Student: How does a small protein grip a surface that mixes greasy side chains with charged arginines and polar backbone groups? The target is amylosucrase, and the design is an 83-residue minibinder.

Target sequence: MVYAGLRRMISVRSATPEFAGTRLVWFATNNPGVLGYQRPGNGTLILALANFSDCLQEVPAVTLSGFAADAVDILTGTHLRLDAGLVLHAQQFLWLRVTPRP

Starting binder: GSFTERLGDLSLDVDDDRVTLRSDNKSITYDHDTKEGKAAIGVFAALLGANPAEVLAEDEFEDVDFSNFDFTEVQEEVNEVLQ

A model of the two together, with the target as the first chain:
Amino acid sequence: MVYAGLRRMISVRSATPEFAGTRLVWFATNNPGVLGYQRPGNGTLILALANFSDCLQEVPAVTLSGFAADAVDILTGTHLRLDAGLVLHAQQFLWLRVTPRP
Amino acid sequence: GSFTERLGDLSLDVDDDRVTLRSDNKSITYDHDTKEGKAAIGVFAALLGANPAEVLAEDEFEDVDFSNFDFTEVQEEVNEVLQ
Repeated sequence: MVYAGLRRMISVRSATPEFAGTRLVWFATNNPGVLGYQRPGNGTLILALANFSDCLQEVPAVTLSGFAADAVDILTGTHLRLDAGLVLHAQQFLWLRVTPRP
Repeated sequence: GSFTERLGDLSLDVDDDRVTLRSDNKSITYDHDTKEGKAAIGVFAALLGANPAEVLAEDEFEDVDFSNFDFTEVQEEVNEVLQ
């Protein structure tokens, strides 16, 4: 089966409550190497950032200024600060629980 | 073979020749044996939550270089379909 690993990864994600069941809202990262989108959820907002490149990539703090500074990467449980911007390692994917600023 | 996977309002249909991203009655399709089509499939997979590192580890993606890929065109096409 072509893309069998891809199928498995999507199936696992579809079982993740924080990610499933919401519409897709694009997010401009101001970095052409980083794909960004949001999934508004039931009382939560997930900001997804995907670095498809084989290089380290950055998303500037000003690009993230619409969110409160505290965020949690729900894939790892890691707490992050958005007010200094984000660095994504080669091929890194972040699923950040974020809070829109008023 | 073929398969279909779903996450939220999106579904991804894959067969031997093509990959289709669907939302409601709208869809966008790429041939997955071209570099452009494989790049689009990588983006589709990420939209459905697949980790880029895991996607790029698949044999079908070994010859795809996303470093210089302009996501704007694919993003605009997907936006047109999903709206």

Tutor: It has to cover the nonpolar patches while leaving polar groups a partner or access to water. All structures and effects here come from comparing computationally predicted interfaces, not from measurement. Each mutant of the binder is judged against the parent sequence, meaning the best design so far.

Student: What does Q75S do in helix 3?

Tutor: It is predicted to weaken binding greatly. Gln75 rests against the target's Trp26, and with serine the binder has no reliable placement. Serine is also polar but much shorter, so reach probably matters here.

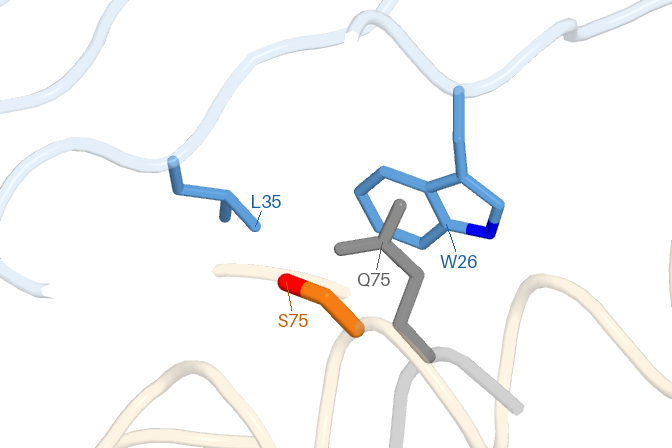
Q75S beside target Trp26 and Leu35, with the old side chain gray, the new one orange and target residues blue. Only one of the repeated predictions is pictured each time, with dashes for its possible hydrogen bonds; the text counts only contacts that most of the models share.

Student: And E5D+L12A+V43L?

Tutor: That is expected to reduce affinity sharply. Glu5, in strand 1, forms a salt bridge with target Arg7 and a hydrogen bond to Ser11. Leu12 grazes target Ile10, and Val43 meets target Leu35. The shorter aspartate might miss its partners, but the mutant's position is too uncertain to tell.

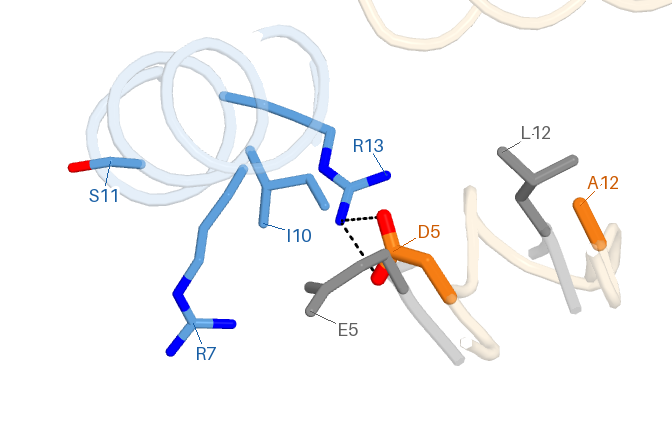
E5D+L12A near target Arg7, Ile10, Ser11 and Arg13.

Student: What about D9E+A46G?

Tutor: The pair is predicted to weaken binding, and no dependable complex emerges. Loop residue Asp9 only brushes the target, whereas Ala46 in helix 1 makes a backbone hydrogen bond to target Tyr37 and touches Phe52. Glycine removes a methyl group and tends to loosen helices, which may contribute.

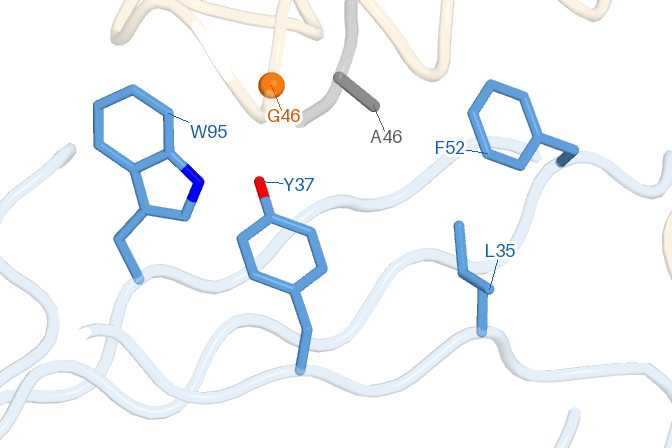
A46G among target Leu35, Tyr37, Phe52 and Trp95.

Student: How does E5W+A46L+S67H fare?

Tutor: Affinity is expected to fall steeply, with the docking left unresolved. Tryptophan cannot reproduce Glu5's salt bridge, leucine may crowd the space Ala46 occupies, and histidine might disturb Ser67's hydrogen bond to target Asp54. Any of these could be responsible.

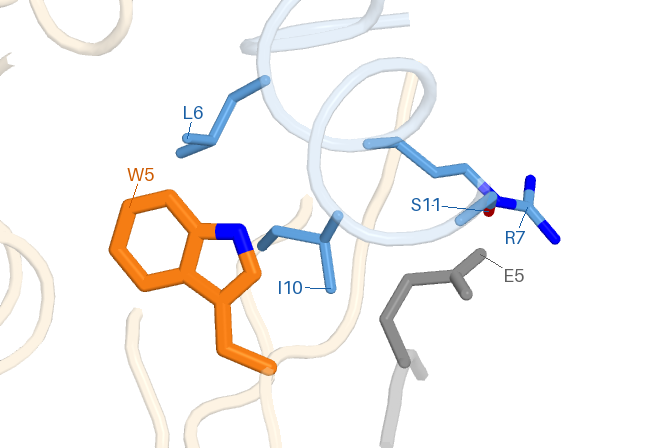
E5W, laid onto the earlier design's pose, near target Leu6, Arg7, Ile10 and Ser11.

Student: What happens with F3M+Q75S?

Tutor: This is predicted to weaken binding severely. Phe3, in strand 1, lies against target Met1, Tyr3 and Arg7, but the mutant's contacts cannot be assigned. Since Q75S has a large effect alone, we learn little about methionine.

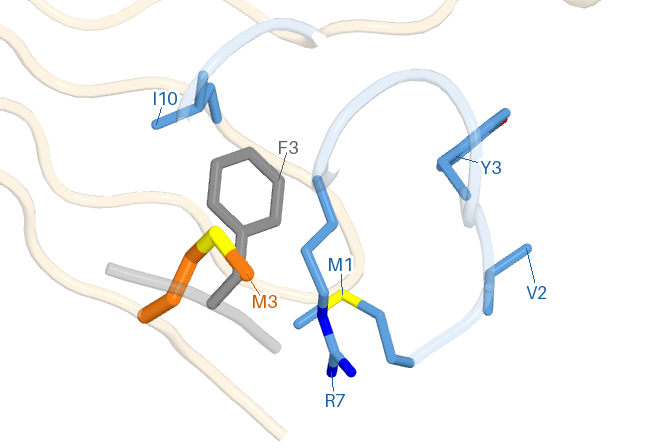
F3M near target Met1, Tyr3, Arg7 and Ile10.

Student: And the loop mutations N51P+S67N+L82M?

Tutor: They are predicted to strengthen binding, and all three enter the parent sequence. Pro51 keeps the contact with target Phe93 and adds Met9. Asn67 leans on target Ser53 and hydrogen-bonds to the backbone of Asp54. Met82 settles against target Thr22 and Leu24, where leucine only skimmed Leu24.

Elsewhere, Leu47 and Gln75 gain backbone hydrogen bonds to target Tyr37 and Trp26, respectively, although a few packing contacts disappear. A stiffer loop and longer reach may both help, but the credit is shared.

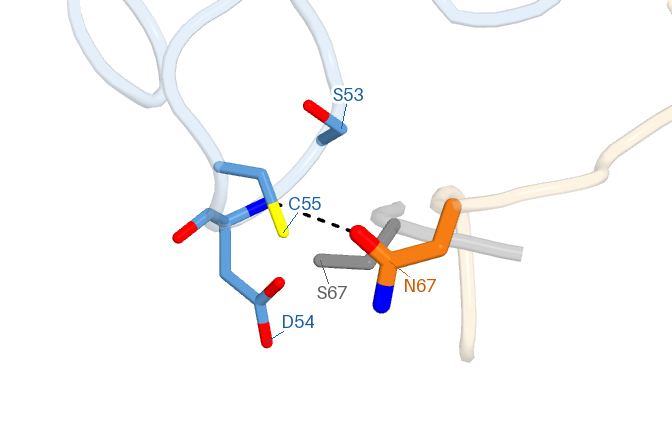
S67N beside target Ser53, Asp54 and Cys55.

Student: What does L48Y+P52Q do to that parent sequence?

Tutor: It is expected to reduce affinity greatly. Leu48 in helix 1 touches target Ile10, while Pro52 in helix 2 nestles among target residues including Phe52, Gln91 and Phe93. The mutant has no trustworthy placement. Tyrosine may be too bulky, or a flexible, polar glutamine may replace proline's compact ring poorly.

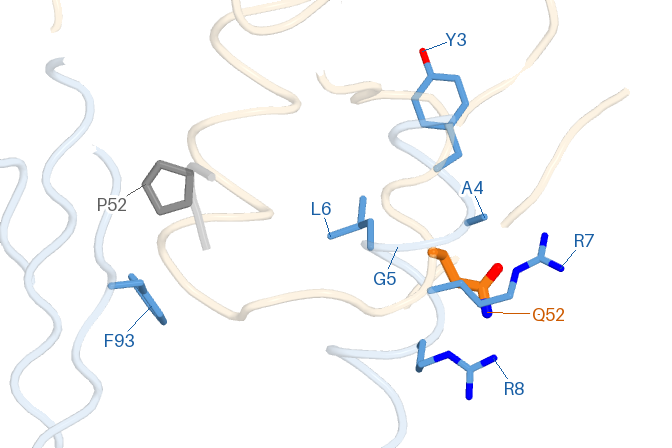
P52Q, laid onto the earlier design's pose, with target Tyr3 through Arg8 and Phe93.

Student: How about L48F+F61M?

Tutor: Much weaker binding is predicted, again without a settled arrangement. Loop residue Phe61 has no lasting target contact, so suspicion falls on putting an aromatic ring where Leu48 meets target Ile10. Still, Phe61 could matter to the binder's own fold.

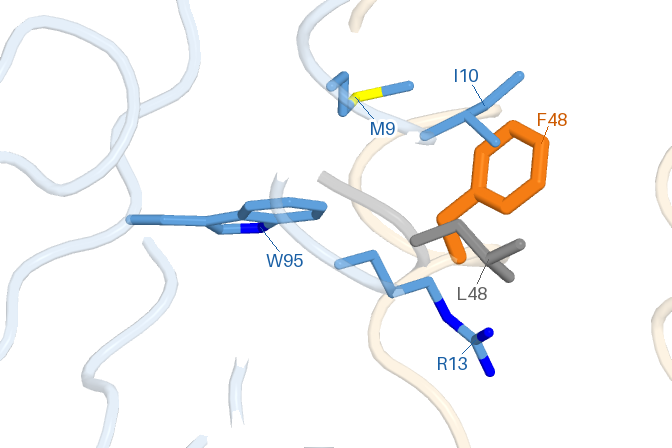
L48F near target Met9, Ile10, Arg13 and Trp95.

Student: And D9S+L48M+N79D?

Tutor: These are expected to reduce affinity substantially, and the new contacts are uncertain. Asp9 is peripheral, but Asn79 in helix 3 hydrogen-bonds to target Trp26. Aspartate would bring a charge beside that ring, while methionine changes the shape offered to target Ile10. Either might be costly.

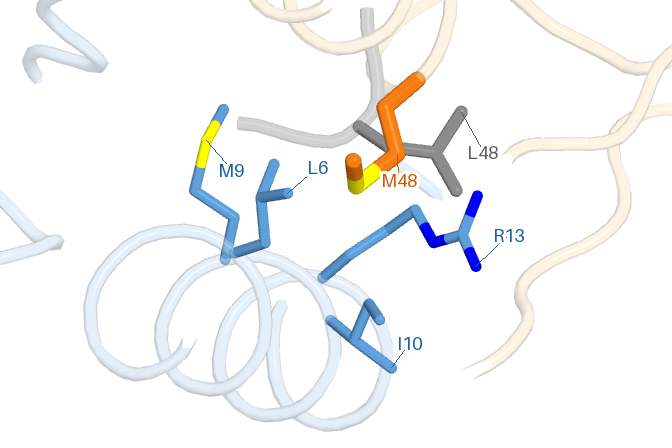
L48M near target Leu6, Met9, Ile10 and Arg13.

Student: What comes of A50V+E58W?

Tutor: It is expected to enhance affinity, so both loop mutations are carried forward. The binder's Ala50 hardly reached target Met9, whereas valine sits against it. Glu58 had no persistent partner in the parent sequence, and tryptophan now covers target Gly5 and Leu6. Burying more nonpolar surface plausibly outweighs Pro52's lost contact with target Phe93.

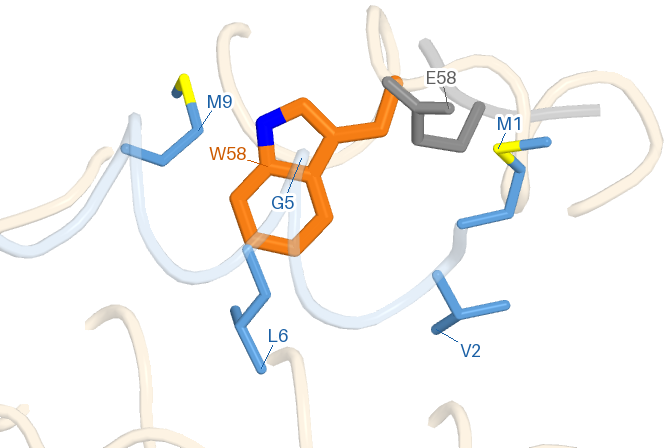
E58W near target Met1, Val2, Gly5, Leu6 and Met9.

Student: What about F3A+L56M+E60K?

Tutor: This mutant is predicted to weaken binding. Ala3 gives up phenylalanine's contacts with target Tyr3, Leu6 and Arg7, and Lys60 loses a hydrogen bond to the backbone of target Val2. Met56 in helix 2 keeps target Gln91 and adds Phe52. The binder also shifts, making the cause hard to isolate.

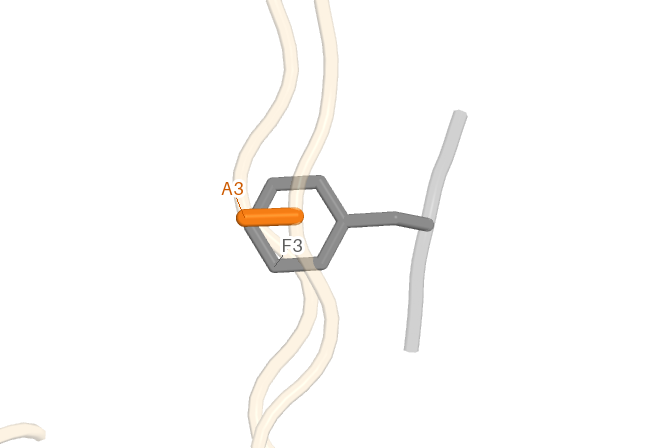
F3A, with the old binder laid onto the new pose and no target residue close enough to draw.

Student: And E5T+D15P+I41N?

Tutor: A large reduction in affinity is expected. Glu5 lay against target Arg7 and Ile10, but threonine only skims that helix as the binder moves. Neither Pro15 nor Asn41 holds the target, and their predecessors did little there in the parent sequence. Proline in a loop or a polar residue in helix 1 might instead disturb the fold.

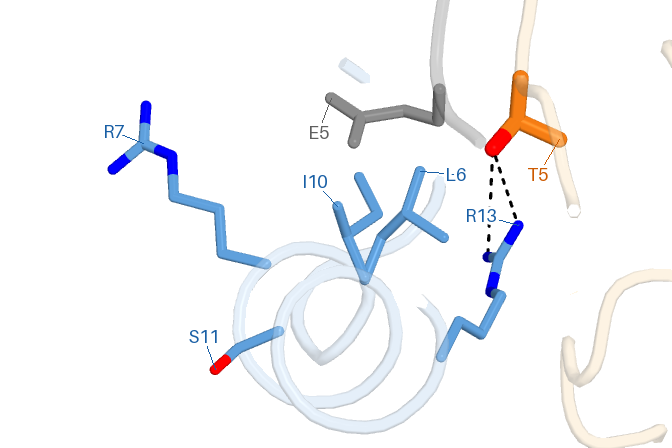
E5T near target Leu6, Arg7, Ile10 and Arg13.

Student: How does D15A+Q75N+M82L compare?

Tutor: It is predicted to weaken binding markedly. Asn75 still touches target Trp26 but loses the backbone hydrogen bond to it and the contact with Leu35. Leu82 retains target Leu24 but lets go of Thr22, and Ala15 loses only a glancing contact. As with Q75S, the result suggests that glutamine's length matters, though here it is not isolated.

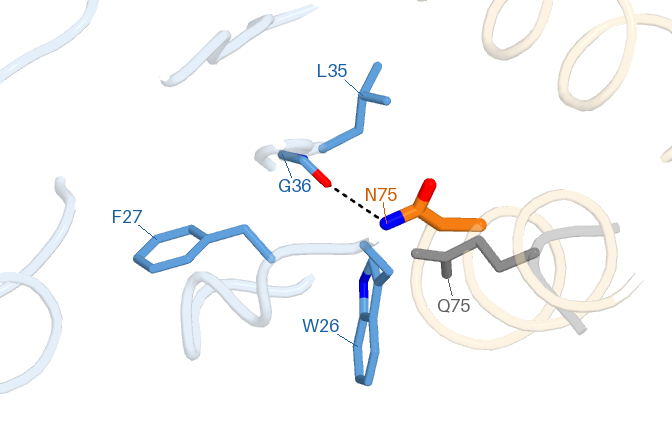
Q75N beside target Trp26, Phe27, Leu35 and Gly36.

Student: What does F3L+L12Q do in the strands?

Tutor: It is expected to reduce affinity. The binder repositions, Leu3 lacks phenylalanine's contacts, and Gln12 no longer meets target Leu6. Leu48 also parts from target Ile10. Glutamine may suit this nonpolar setting poorly, but the lost contacts need not be the cause.

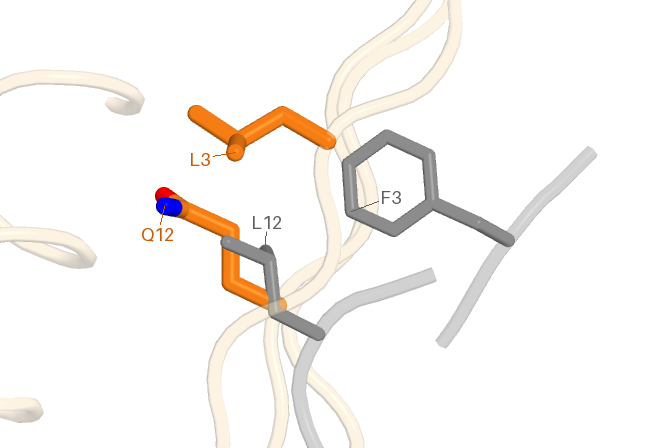
F3L+L12Q, with the old binder laid onto the new pose and no target residue within drawing range.

Student: And A46V by itself?

Tutor: Valine is predicted to weaken binding. It preserves the backbone hydrogen bond to target Tyr37 and adds packing against that residue and the target's Ala50, Phe52 and Phe93, so the contacts alone do not explain the result. Perhaps its branched side chain strains the helix or the fit. With the glycine and leucine mutants, this points to a preference for small, helix-friendly alanine.

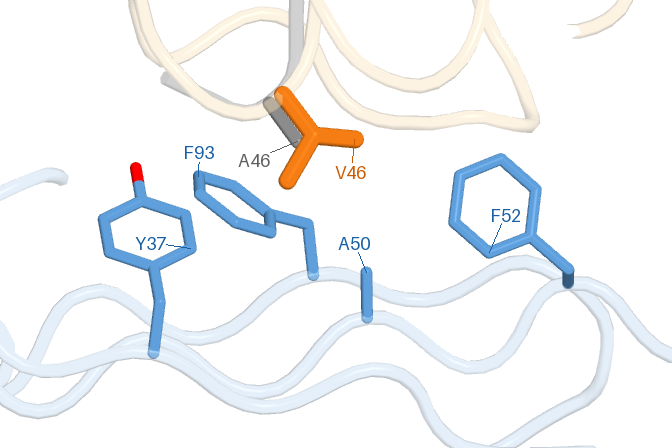
A46V among target Tyr37, Ala50, Phe52 and Phe93.

Student: What about L12F+E54R?

Tutor: Predicted affinity is essentially unchanged, so the parent sequence stays. Phe12 loses leucine's contact with target Leu6, and Arg54 in helix 2 merely brushes that residue, where glutamate rested on target Met9. As the binder shifts, target Arg13 gains a salt bridge with Glu5 and a backbone hydrogen bond with Leu48, which may offset the losses.

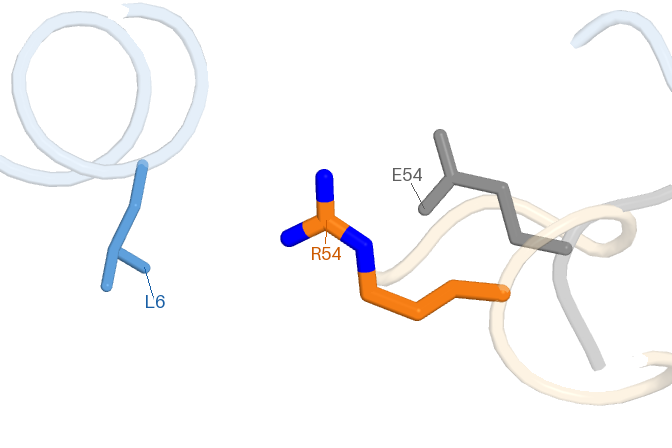
E54R near target Leu6, with the old binder laid onto the new pose.

Student: And F3R?

Tutor: It is predicted to strengthen binding and joins the parent sequence. Yet Arg3 has no stable target partner, phenylalanine's contacts vanish, and Leu12 and Val14 leave target Leu6 and Tyr3. These changes do not explain the gain, though arginine may suit an exposed position. They also caution against blaming the alanine and leucine results simply on losing the aromatic ring.

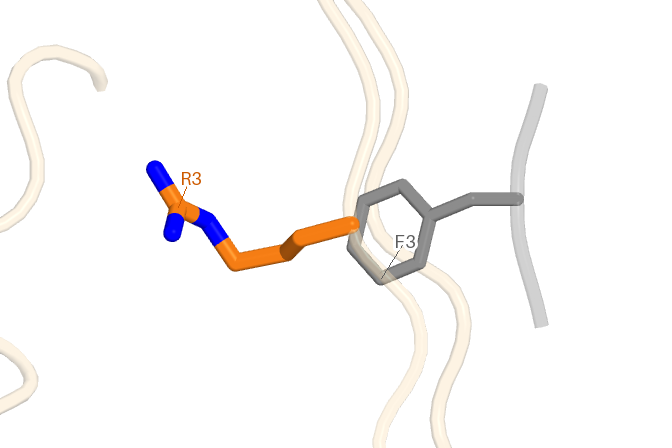
F3R, with the old binder laid onto the new pose and no target residue near enough to show.

Student: Which design comes out best overall?

Tutor: The one carrying F3R+A50V+N51P+E58W+S67N+L82M. It is predicted to bind far more strongly than the starting binder, with a confidently modelled interface.

Final binder: GSRTERLGDLSLDVDDDRVTLRSDNKSITYDHDTKEGKAAIGVFAALLGVPPAEVLAWDEFEDVDFNNFDFTEVQEEVNEVMQ

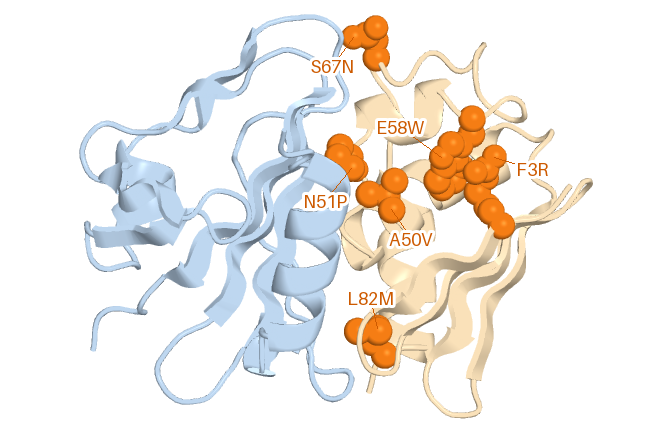
The whole final complex, with the target pale blue, the binder pale orange and side chains that differ from the start as orange spheres.

Student: So what does this target want from a binder?

Tutor: The predictions favor nonpolar packing secured by hydrogen bonds. Val43, Leu47 and Val78 gather around target Trp26, with the amide residues Gln75 and Asn79 hydrogen-bonding to it. Small Ala46 and Leu47 make backbone bonds to target Tyr37. The rings of Pro52, Phe66 and Phe71 surround target Phe52, and Leu7 covers target Phe19 and Trp95. Target Arg13 pairs with acidic Glu5 and the backbone of Leu48.

In the loops, they favor Pro51 by target Phe93 and Asn67 by target Asp54. Met82, Val50 and Trp58 also arrive in favorable combinations, though without steady contacts in the final complex, and position 3 does best with arginine. The predictions argue against shortening Gln75 or resizing Ala46 and, less certainly because those mutations came in groups, against replacing Glu5, Leu48 or Pro52. Extra contact alone is no guarantee of stronger predicted binding.